# Substitutions at a nanobody's interface with a cyclase

The target was a cyclase, or possibly one domain of it. The site was a mostly helical surface, with a couple of loop residues and a mixture of charged and hydrophobic side chains.

Target sequence: MITLHIENTIADYDAWKAAFDRYDRARRDHHVLAYRISRPVDDPATVHIDLDFDTREDATAFVQVLEKIWQTPLSAGVSSTHAVPELRTLEEATAQPPLMSTPSPEAVQAMKANHAQVD

The binder was a nanobody (VHH) of 119 residues, which started as: QVQLVESGGGLVQAGGSLRLSCTASGRGVSTYDMAWFRQAPGKEREFLATVNWNGDSIYYMDSVKGRFTISRDKGKNTVYLQMDSLKPEDTAVYYCTAFSTDEDLKSYWGQGTQVTVSS

In silico complex, binder last:
């Protein structure tokens, strides 16, 4: 799994989120599997978005789509600067107590590591 | 190409109402989402409300929620902004925009209509 990391400078989160949500169809049509939105606790003017893709090709192609989205009136009205998007591999795990000798099926699925299989 | 014409602006007393309309013409406009923005002198454009192409998804910014109503005449390419309980801080040029949120990502702006709310 490949993650595209995006950072935007925004003035108003609710305005930005409303605009972001209007592009759900574009994300679906361009093979975004899931996304996460986070904000630095001490920097409310910055929003971080991670978009997940099956392939590097889909993630790379989406950078072009994203640049077009940023030029639309809706997006330009709610954000001012964009960091250069970055492709990342993601390893995800649950910090867990050792109450079991064998991981549960849910824990095995949560231990996905895509960084070793990208190459 | 798409053209947008706003109308219905004017001078109104605080607490009053106005109804803005925006008619889109051009190829493919029935598939575009529409939104209202405003810009007061010396300020950045402010997103207000949006409605998707078939009218089933609507969002309002908190600053206008409960006072403004966006609506769309299905198939007639006209969007409305009913503005009630107007305040002097609502004084601005109001802009309509039409845009796609799919693969072509095109967007268009109207020329704007002035709304002035006197105290």

All structures and binding outcomes here were computational estimates, and none was measured. Numbering runs sequentially along each chain and does not follow an antibody scheme. Each mutant was built from and compared with "the parent", the best design at that point, and all substitutions were in the binder.

## The CDR2 and CDR3 loops

The first mutant changed Thr50 to Asn and Tyr59 to Arg, both in CDR2. The starting design could not be placed reliably on the target, so its residues had no dependable contacts. The predicted effect on binding, judged against the parent, was a reduction. The mutant's placement was also uncertain, so neither the new amide nor the swap of an aromatic ring for a positive charge could be singled out.

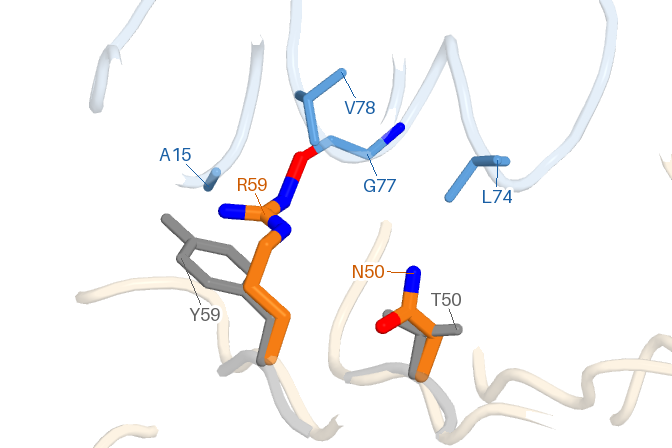
Thr50 to Asn and Tyr59 to Arg near target Ala15, Leu74, Gly77 and Val78, with the parent laid onto the mutant's pose, old side chains in gray, new ones in orange and target residues in blue. Here and below, any dashes link polar atoms that lie close in one sampled model; the text goes by what most predictions agree on, which may be fewer bonds.

The next mutant combined Tyr59 to Asn with Tyr108 to Ile, removing an aromatic ring from each of CDR2 and CDR3. Edited this way, the binder was expected to bind less strongly. No trustworthy arrangement emerged to explain why.

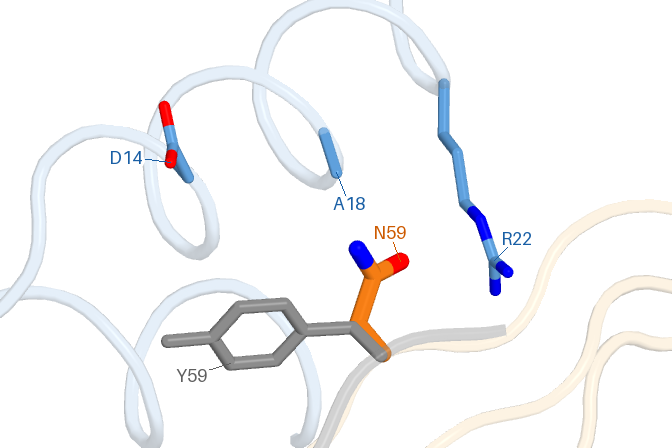
Tyr59 to Asn near target Asp14, Ala18 and Arg22, with the parent laid onto the mutant's pose.

Thr101 to Asp put a negative charge in place of a small, neutral CDR3 side chain. With it, the model suggested, the binder might well hold the target less avidly. Where the carboxylate would sit remained unclear.

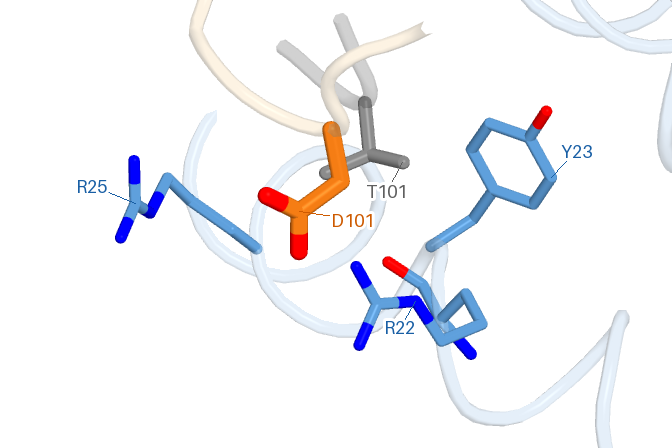
Thr101 to Asp beside target Arg22, Tyr23 and Arg25.

Thr101 to Trp placed a large aromatic ring at the same position. The modelled interaction lost strength against the parent, again without a reliable placement. Thr had now fared better than both an acid and a bulky aromatic, which hinted that a small, uncharged residue suited this spot.

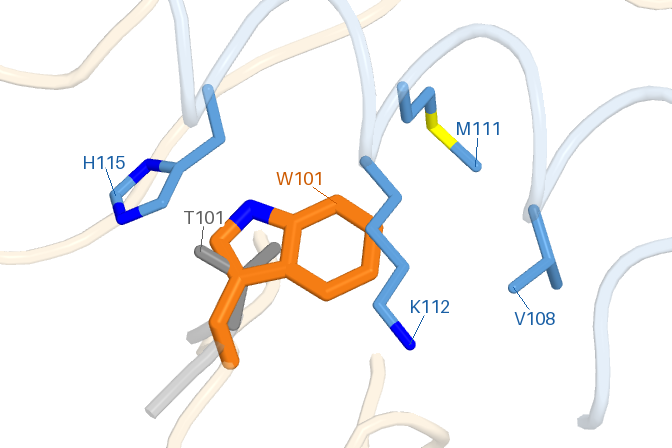
Thr101 to Trp with target Val108, Met111, Lys112 and His115, the parent laid onto the mutant's pose.

Thr101 to Pro then came together with Ser107 to Asp, also in CDR3. This pair was predicted to underperform the parent. Proline restricts the backbone and aspartate is costly to bury, but with the binder's position unresolved, neither could be tied to the result.

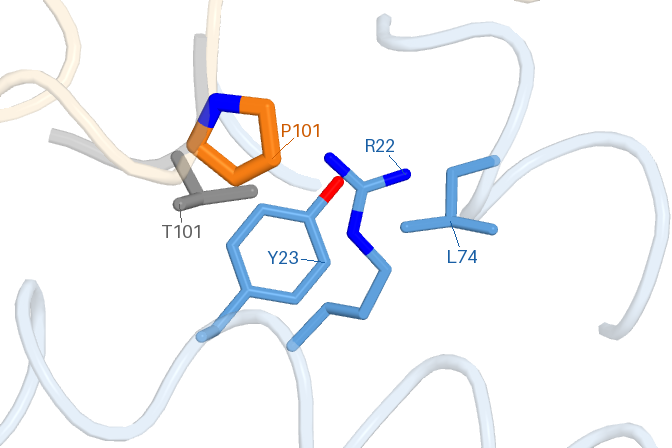
Thr101 to Pro beside target Arg22, Tyr23 and Leu74.

Thr50 to Ser removed a methyl group, while Thr101 to Ile, in the same mutant, kept the branching but gave up the hydroxyl. Their computed effect on binding was a reduction. There were no dependable contacts from which to infer a cause.

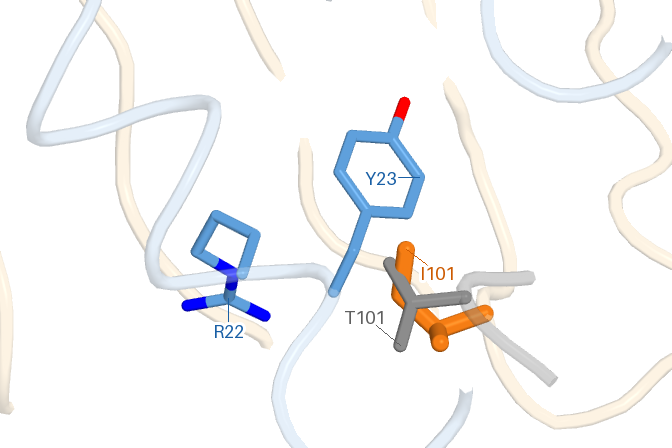
Thr101 to Ile beside target Arg22 and Tyr23.

## The middle of CDR3

Asp102 to Glu lengthened an acidic side chain, and the accompanying Leu105 to Thr made a hydrophobic one smaller and more polar. So modified, the binder was predicted to bind less strongly. Its placement stayed doubtful, and the starting design remained the parent.

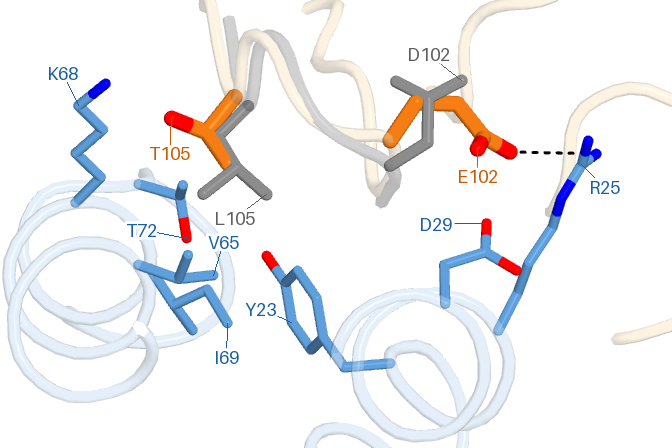
Asp102 to Glu and Leu105 to Thr among target Tyr23, Arg25, Asp29, Val65, Lys68, Ile69 and Thr72.

Glu103 to Ser and Leu105 to Ala shortened two side chains and removed a negative charge. With these, the binder was expected to hold the target more avidly, and this mutant became the parent.

It also settled into a well-defined position. Ser103 hydrogen-bonded to the target's His30 and lay against that residue and Val65, while Ala105 rested on the target's Lys68 and Ile69. A less bulky, less acidic loop may have fitted the helices more easily, although neither substitution was tested alone.

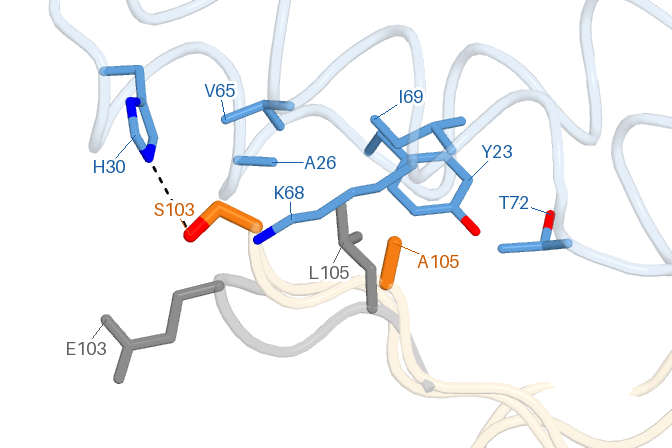
Glu103 to Ser and Leu105 to Ala among target Tyr23, Ala26, His30, Val65, Lys68, Ile69 and Thr72.

## CDR2 and the target's Arg22

Ser57 to Leu was paired with Tyr59 to Asn. In the parent, Ser57 made a backbone hydrogen bond to the target's Arg22. Tyr59 lay across the target's Asp14, Ala15 and Ala18, and hydrogen-bonded to the backbone of Ala15. The mutant's predicted interaction lost strength against the parent, and its placement became unreliable.

Alanines on a helix leave a shallow surface that an aromatic ring can cover, and Asn was probably too short to do so. That fitted the other losses involving Tyr59, but each had included a second substitution.

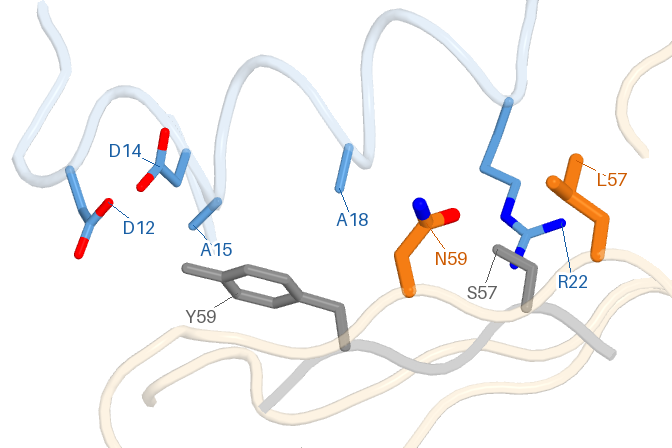
Ser57 to Leu and Tyr59 to Asn near target Asp12, Asp14, Ala15, Ala18 and Arg22.

Ser57 to Asp changed only the serine that made that backbone bond. This mutant outperformed the parent in the prediction and was carried forward. Asp57 kept the backbone hydrogen bond and added a salt bridge to the target's Arg22. The likely reason for the gain was that a short carboxylate could meet the arginine's positive charge from a backbone already in position.

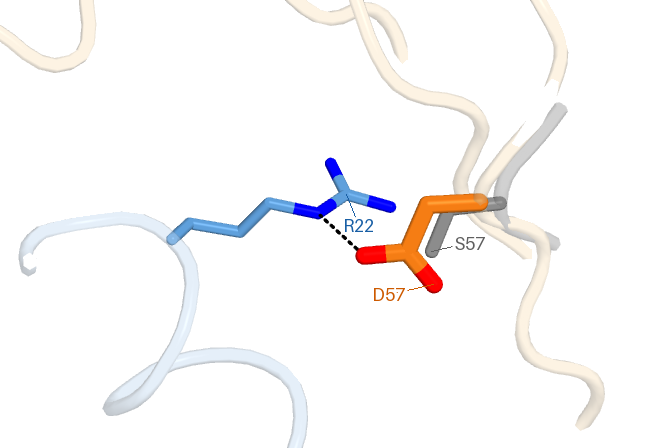
Ser57 to Asp beside target Arg22.

## Across the three CDRs

Thr31 to Ser in CDR1 came with Asp102 to Thr and Ala105 to Leu in CDR3. Thr31 had no consistent contact, Asp102 only grazed the target's Tyr23, Arg25 and Ala26, and Ala105 touched its Lys68 and Ile69. The predicted effect on binding was an improvement, and all three substitutions were kept.

Ser31 still made no lasting contact, but Thr102 leaned on the target's Arg25, and Leu105 reached its Tyr23 as well as Lys68 and Ile69. The binder's Thr101 gained a hydrogen bond to the backbone of target Arg22, while Ser103 lost its contacts with target His30 and Val65. Fuller hydrophobic packing may have outweighed that loss, though the credit could not be divided. Leu105 was the starting residue, so the earlier gain with Ala had not meant that this position needed to be small.

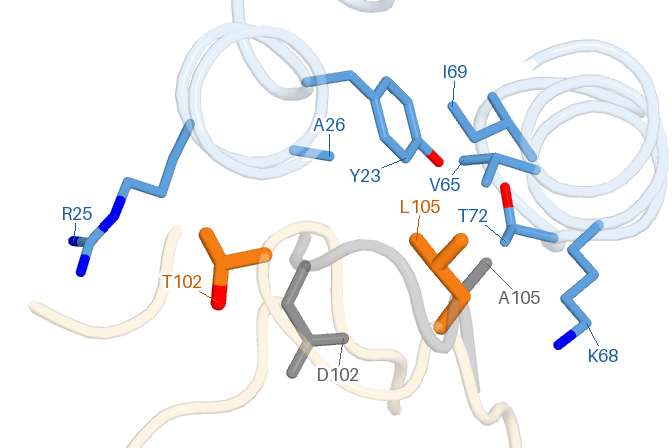
Asp102 to Thr and Ala105 to Leu among target Tyr23, Arg25, Ala26, Val65, Lys68, Ile69 and Thr72.

Next came Thr50 to Ser with Phe99 to Lys. Thr50 hydrogen-bonded to the target's Arg22 and packed against both Arg22 and Leu74, while Phe99, in CDR3, covered the target's Pro73 and Leu74. With these substitutions, the binder was expected to bind far less strongly, and it could no longer be placed with confidence. Putting a charged amine against a hydrophobic patch was a plausible cause, but the missing methyl at position 50 could also have mattered.

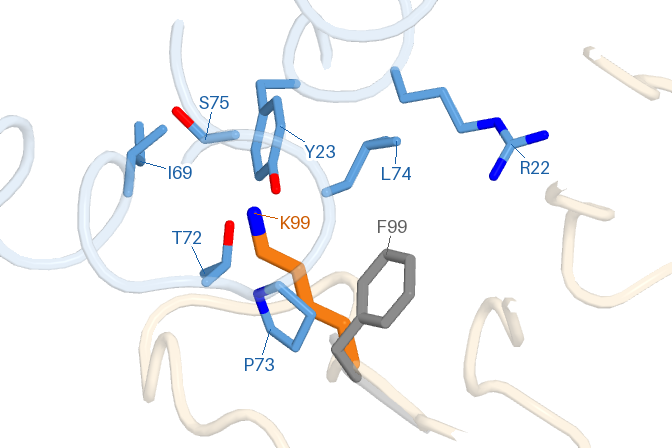
Phe99 to Lys, laid onto the parent's pose, among target Arg22, Tyr23, Ile69, Thr72, Pro73, Leu74 and Ser75.

Gly28 to Thr altered a CDR1 residue that had no steady contact with the target. By the model's estimate, this binder might well bind more avidly, and it became the parent. Thr28 made no steady contact either, so the interface did not explain the gain. Replacing a flexible glycine could have steadied the loop, but that was only a guess.

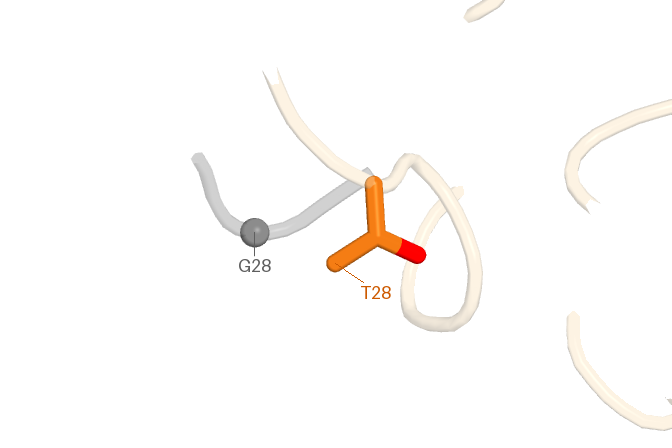
Gly28 to Thr, with the parent laid onto the mutant's pose and no target residue near enough to draw.

## Around the target's Pro73 and Leu74

Thr97 to Leu enlarged a residue at the base of CDR3 that sat against the target's Pro73. The computed effect on binding was a large reduction, and the binder lost its defined position. Although leucine is chemically a reasonable partner for a proline ring, there may have been no room for it here.

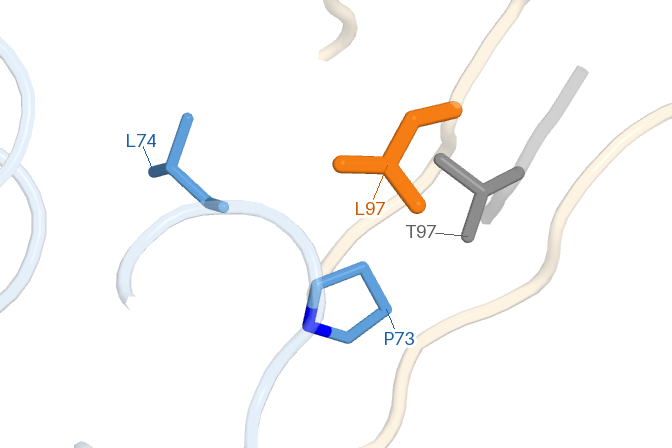
Thr97 to Leu beside target Pro73 and Leu74.

Another mutant combined Thr50 to Asn, Asp57 to Ser and Phe99 to Tyr. In the parent, Thr50 spanned the target's Arg22 and Leu74, Asp57 formed the salt bridge to that arginine, and Phe99 lay on the target's Pro73 and Leu74. Changed in this way, the binder was predicted to bind much less strongly, with no reliable placement. It had given up a helpful charge and put more polar groups beside a hydrophobic patch, and any of these changes might have contributed.

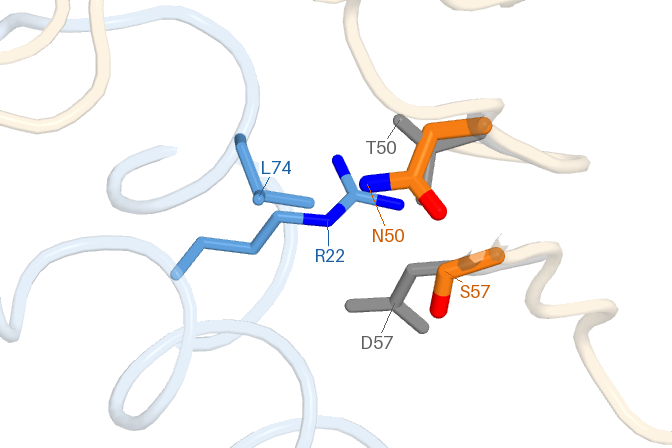
Thr50 to Asn and Asp57 to Ser, laid onto the parent's pose, with target Arg22 and Leu74.

Thr50 to Asn was then made alone, at the same contact with the target's Arg22 and Leu74. The prediction was that this binder might well hold on far less avidly, and its position was again uncertain. This substitution was therefore enough for a large loss, though that did not clear the other two in the preceding mutant. Threonine probably fitted because it offered a hydroxyl to the arginine and a methyl to the leucine, whereas asparagine is longer and lacks that nonpolar branch.

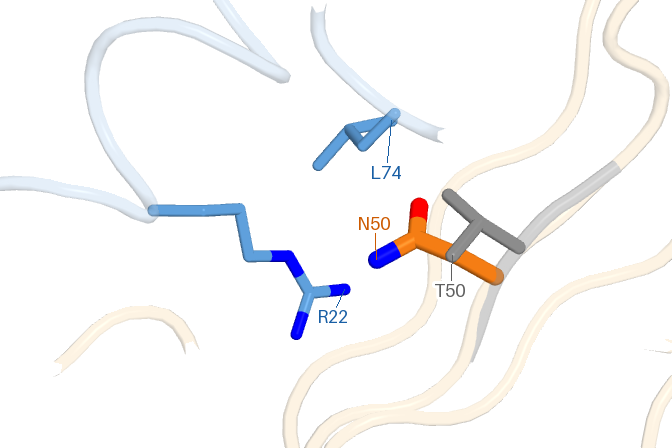
Thr50 to Asn beside target Arg22 and Leu74.

Ser107 to Val replaced a small CDR3 residue that touched the target's Pro73. The modelled interaction lost a great deal of strength against the parent. Val107 reached both Thr72 and Pro73 on the target, but the binder's Leu105 no longer touched Thr72, and its Thr50 stopped packing against target Arg22. The branched side chain may have nudged the binder out of its best fit, gaining a local contact at the expense of others.

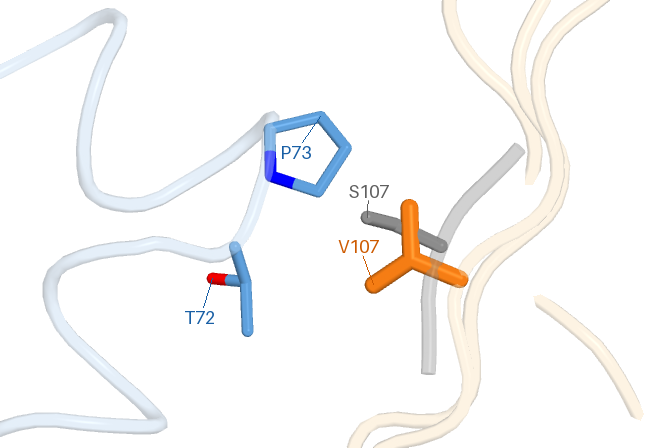
Ser107 to Val beside target Thr72 and Pro73.

Thr97 to Tyr put an aromatic ring where the threonine met the target's Pro73. This mutant was predicted to underperform the parent by a wide margin. Tyr97 still touched Pro73, and Thr101 gained a backbone-to-backbone hydrogen bond with the target's Ala26. However, the binder's framework residues Phe37 and Phe47 both lost contact with target Gly77, and Thr50 came off target Leu74. The ring probably acted as a wedge, in keeping with the shortage of room suggested by Leu.

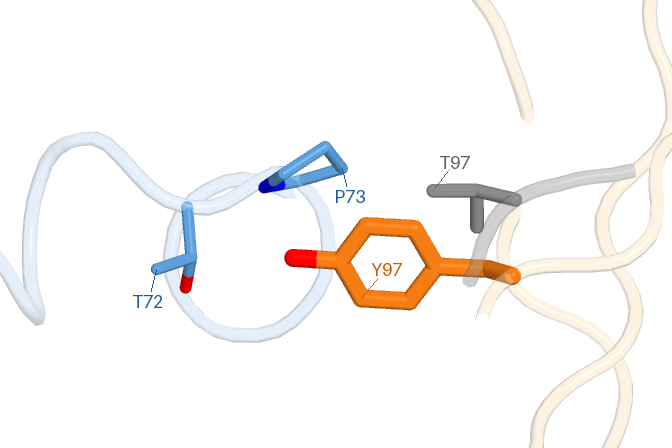
Thr97 to Tyr beside target Thr72 and Pro73.

Val51 to Tyr in CDR2 was combined with Thr97 to Val and Phe99 to Met. Val51 only brushed the target's Arg22, Thr97 touched its Pro73, and Phe99 covered its Pro73 and Leu74. The computed interaction was far weaker than the parent's.

Tyr51 still only brushed the arginine, Val97 had no steady contact, and Met99 kept only Leu74, so both CDR3 positions had let go of the proline. Packing was also lost between binder Phe37 and target Gly77, binder Asn52 and target Arg22, and binder Leu105 and target Thr72. Poorer coverage of the proline was a likely factor. Valine is about the size of threonine, so bulk at position 97 would not explain this result, and no single substitution could be blamed.

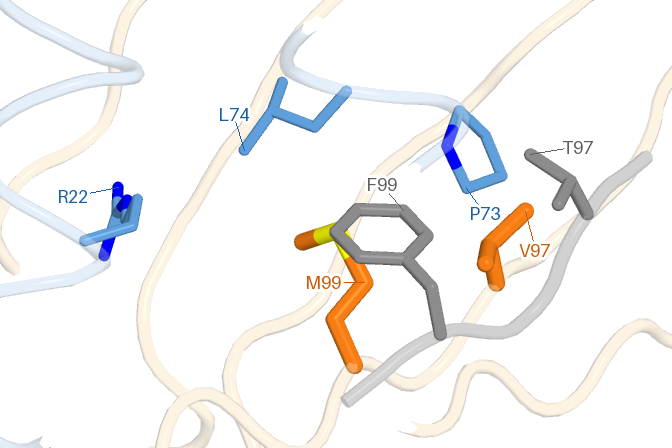
Thr97 to Val and Phe99 to Met near target Arg22, Pro73 and Leu74.

## The whole interface

The best design overall was the parent that emerged from Gly28 to Thr. It also carried Thr31 to Ser, Ser57 to Asp, Asp102 to Thr and Glu103 to Ser, with position 105 back at its original Leu. It was predicted to bind far better than the starting design, through a confidently modelled interface.

Its sequence was: QVQLVESGGGLVQAGGSLRLSCTASGRTVSSYDMAWFRQAPGKEREFLATVNWNGDDIYYMDSVKGRFTISRDKGKNTVYLQMDSLKPEDTAVYYCTAFSTTSDLKSYWGQGTQVTVSS

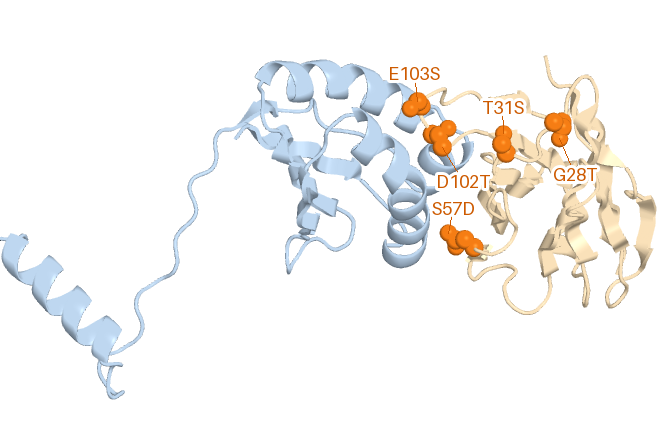
The whole final complex, with the target in pale blue, the binder in pale orange and the side chains that differ from the start as orange spheres.

The predictions favored a binder that surrounded the target's Arg22 with acidic and small polar residues. Asp33 and Asp57 supplied salt bridges, Asn52 packed against the arginine, Thr50 hydrogen-bonded to it, and Thr101 bonded to its backbone. Single substitutions supported Asp over Ser at position 57, Thr over Asn at 50 and, in the starting design, Thr over Asp or Trp at 101.

They also favored a close, largely nonpolar cover over the target's Pro73, Leu74, Gly77 and Val78. The binder's Phe99 and its framework residues Phe37, Phe47 and Trp109 provided the aromatic surface, with small Thr97 and Ser107 fitted against the proline. On the flanks, the favored design kept aromatic Tyr59 over target Asp14, Ala15 and Ala18, and hydrophobic Leu105 against target Tyr23, Lys68, Ile69 and Thr72. Neutral residues at binder positions 102 and 103 accompanied gains without being tested alone, and Thr28 helped without a steady contact.

The changes to avoid, by these predictions, were extra bulk at binder positions 97 and 107 and an amide at 50. Replacing Tyr59 or Phe99 also looked unfavorable, though both were only tested in combination. Around the target's Pro73, small side chains that left the neighboring contacts intact were favored over larger ones.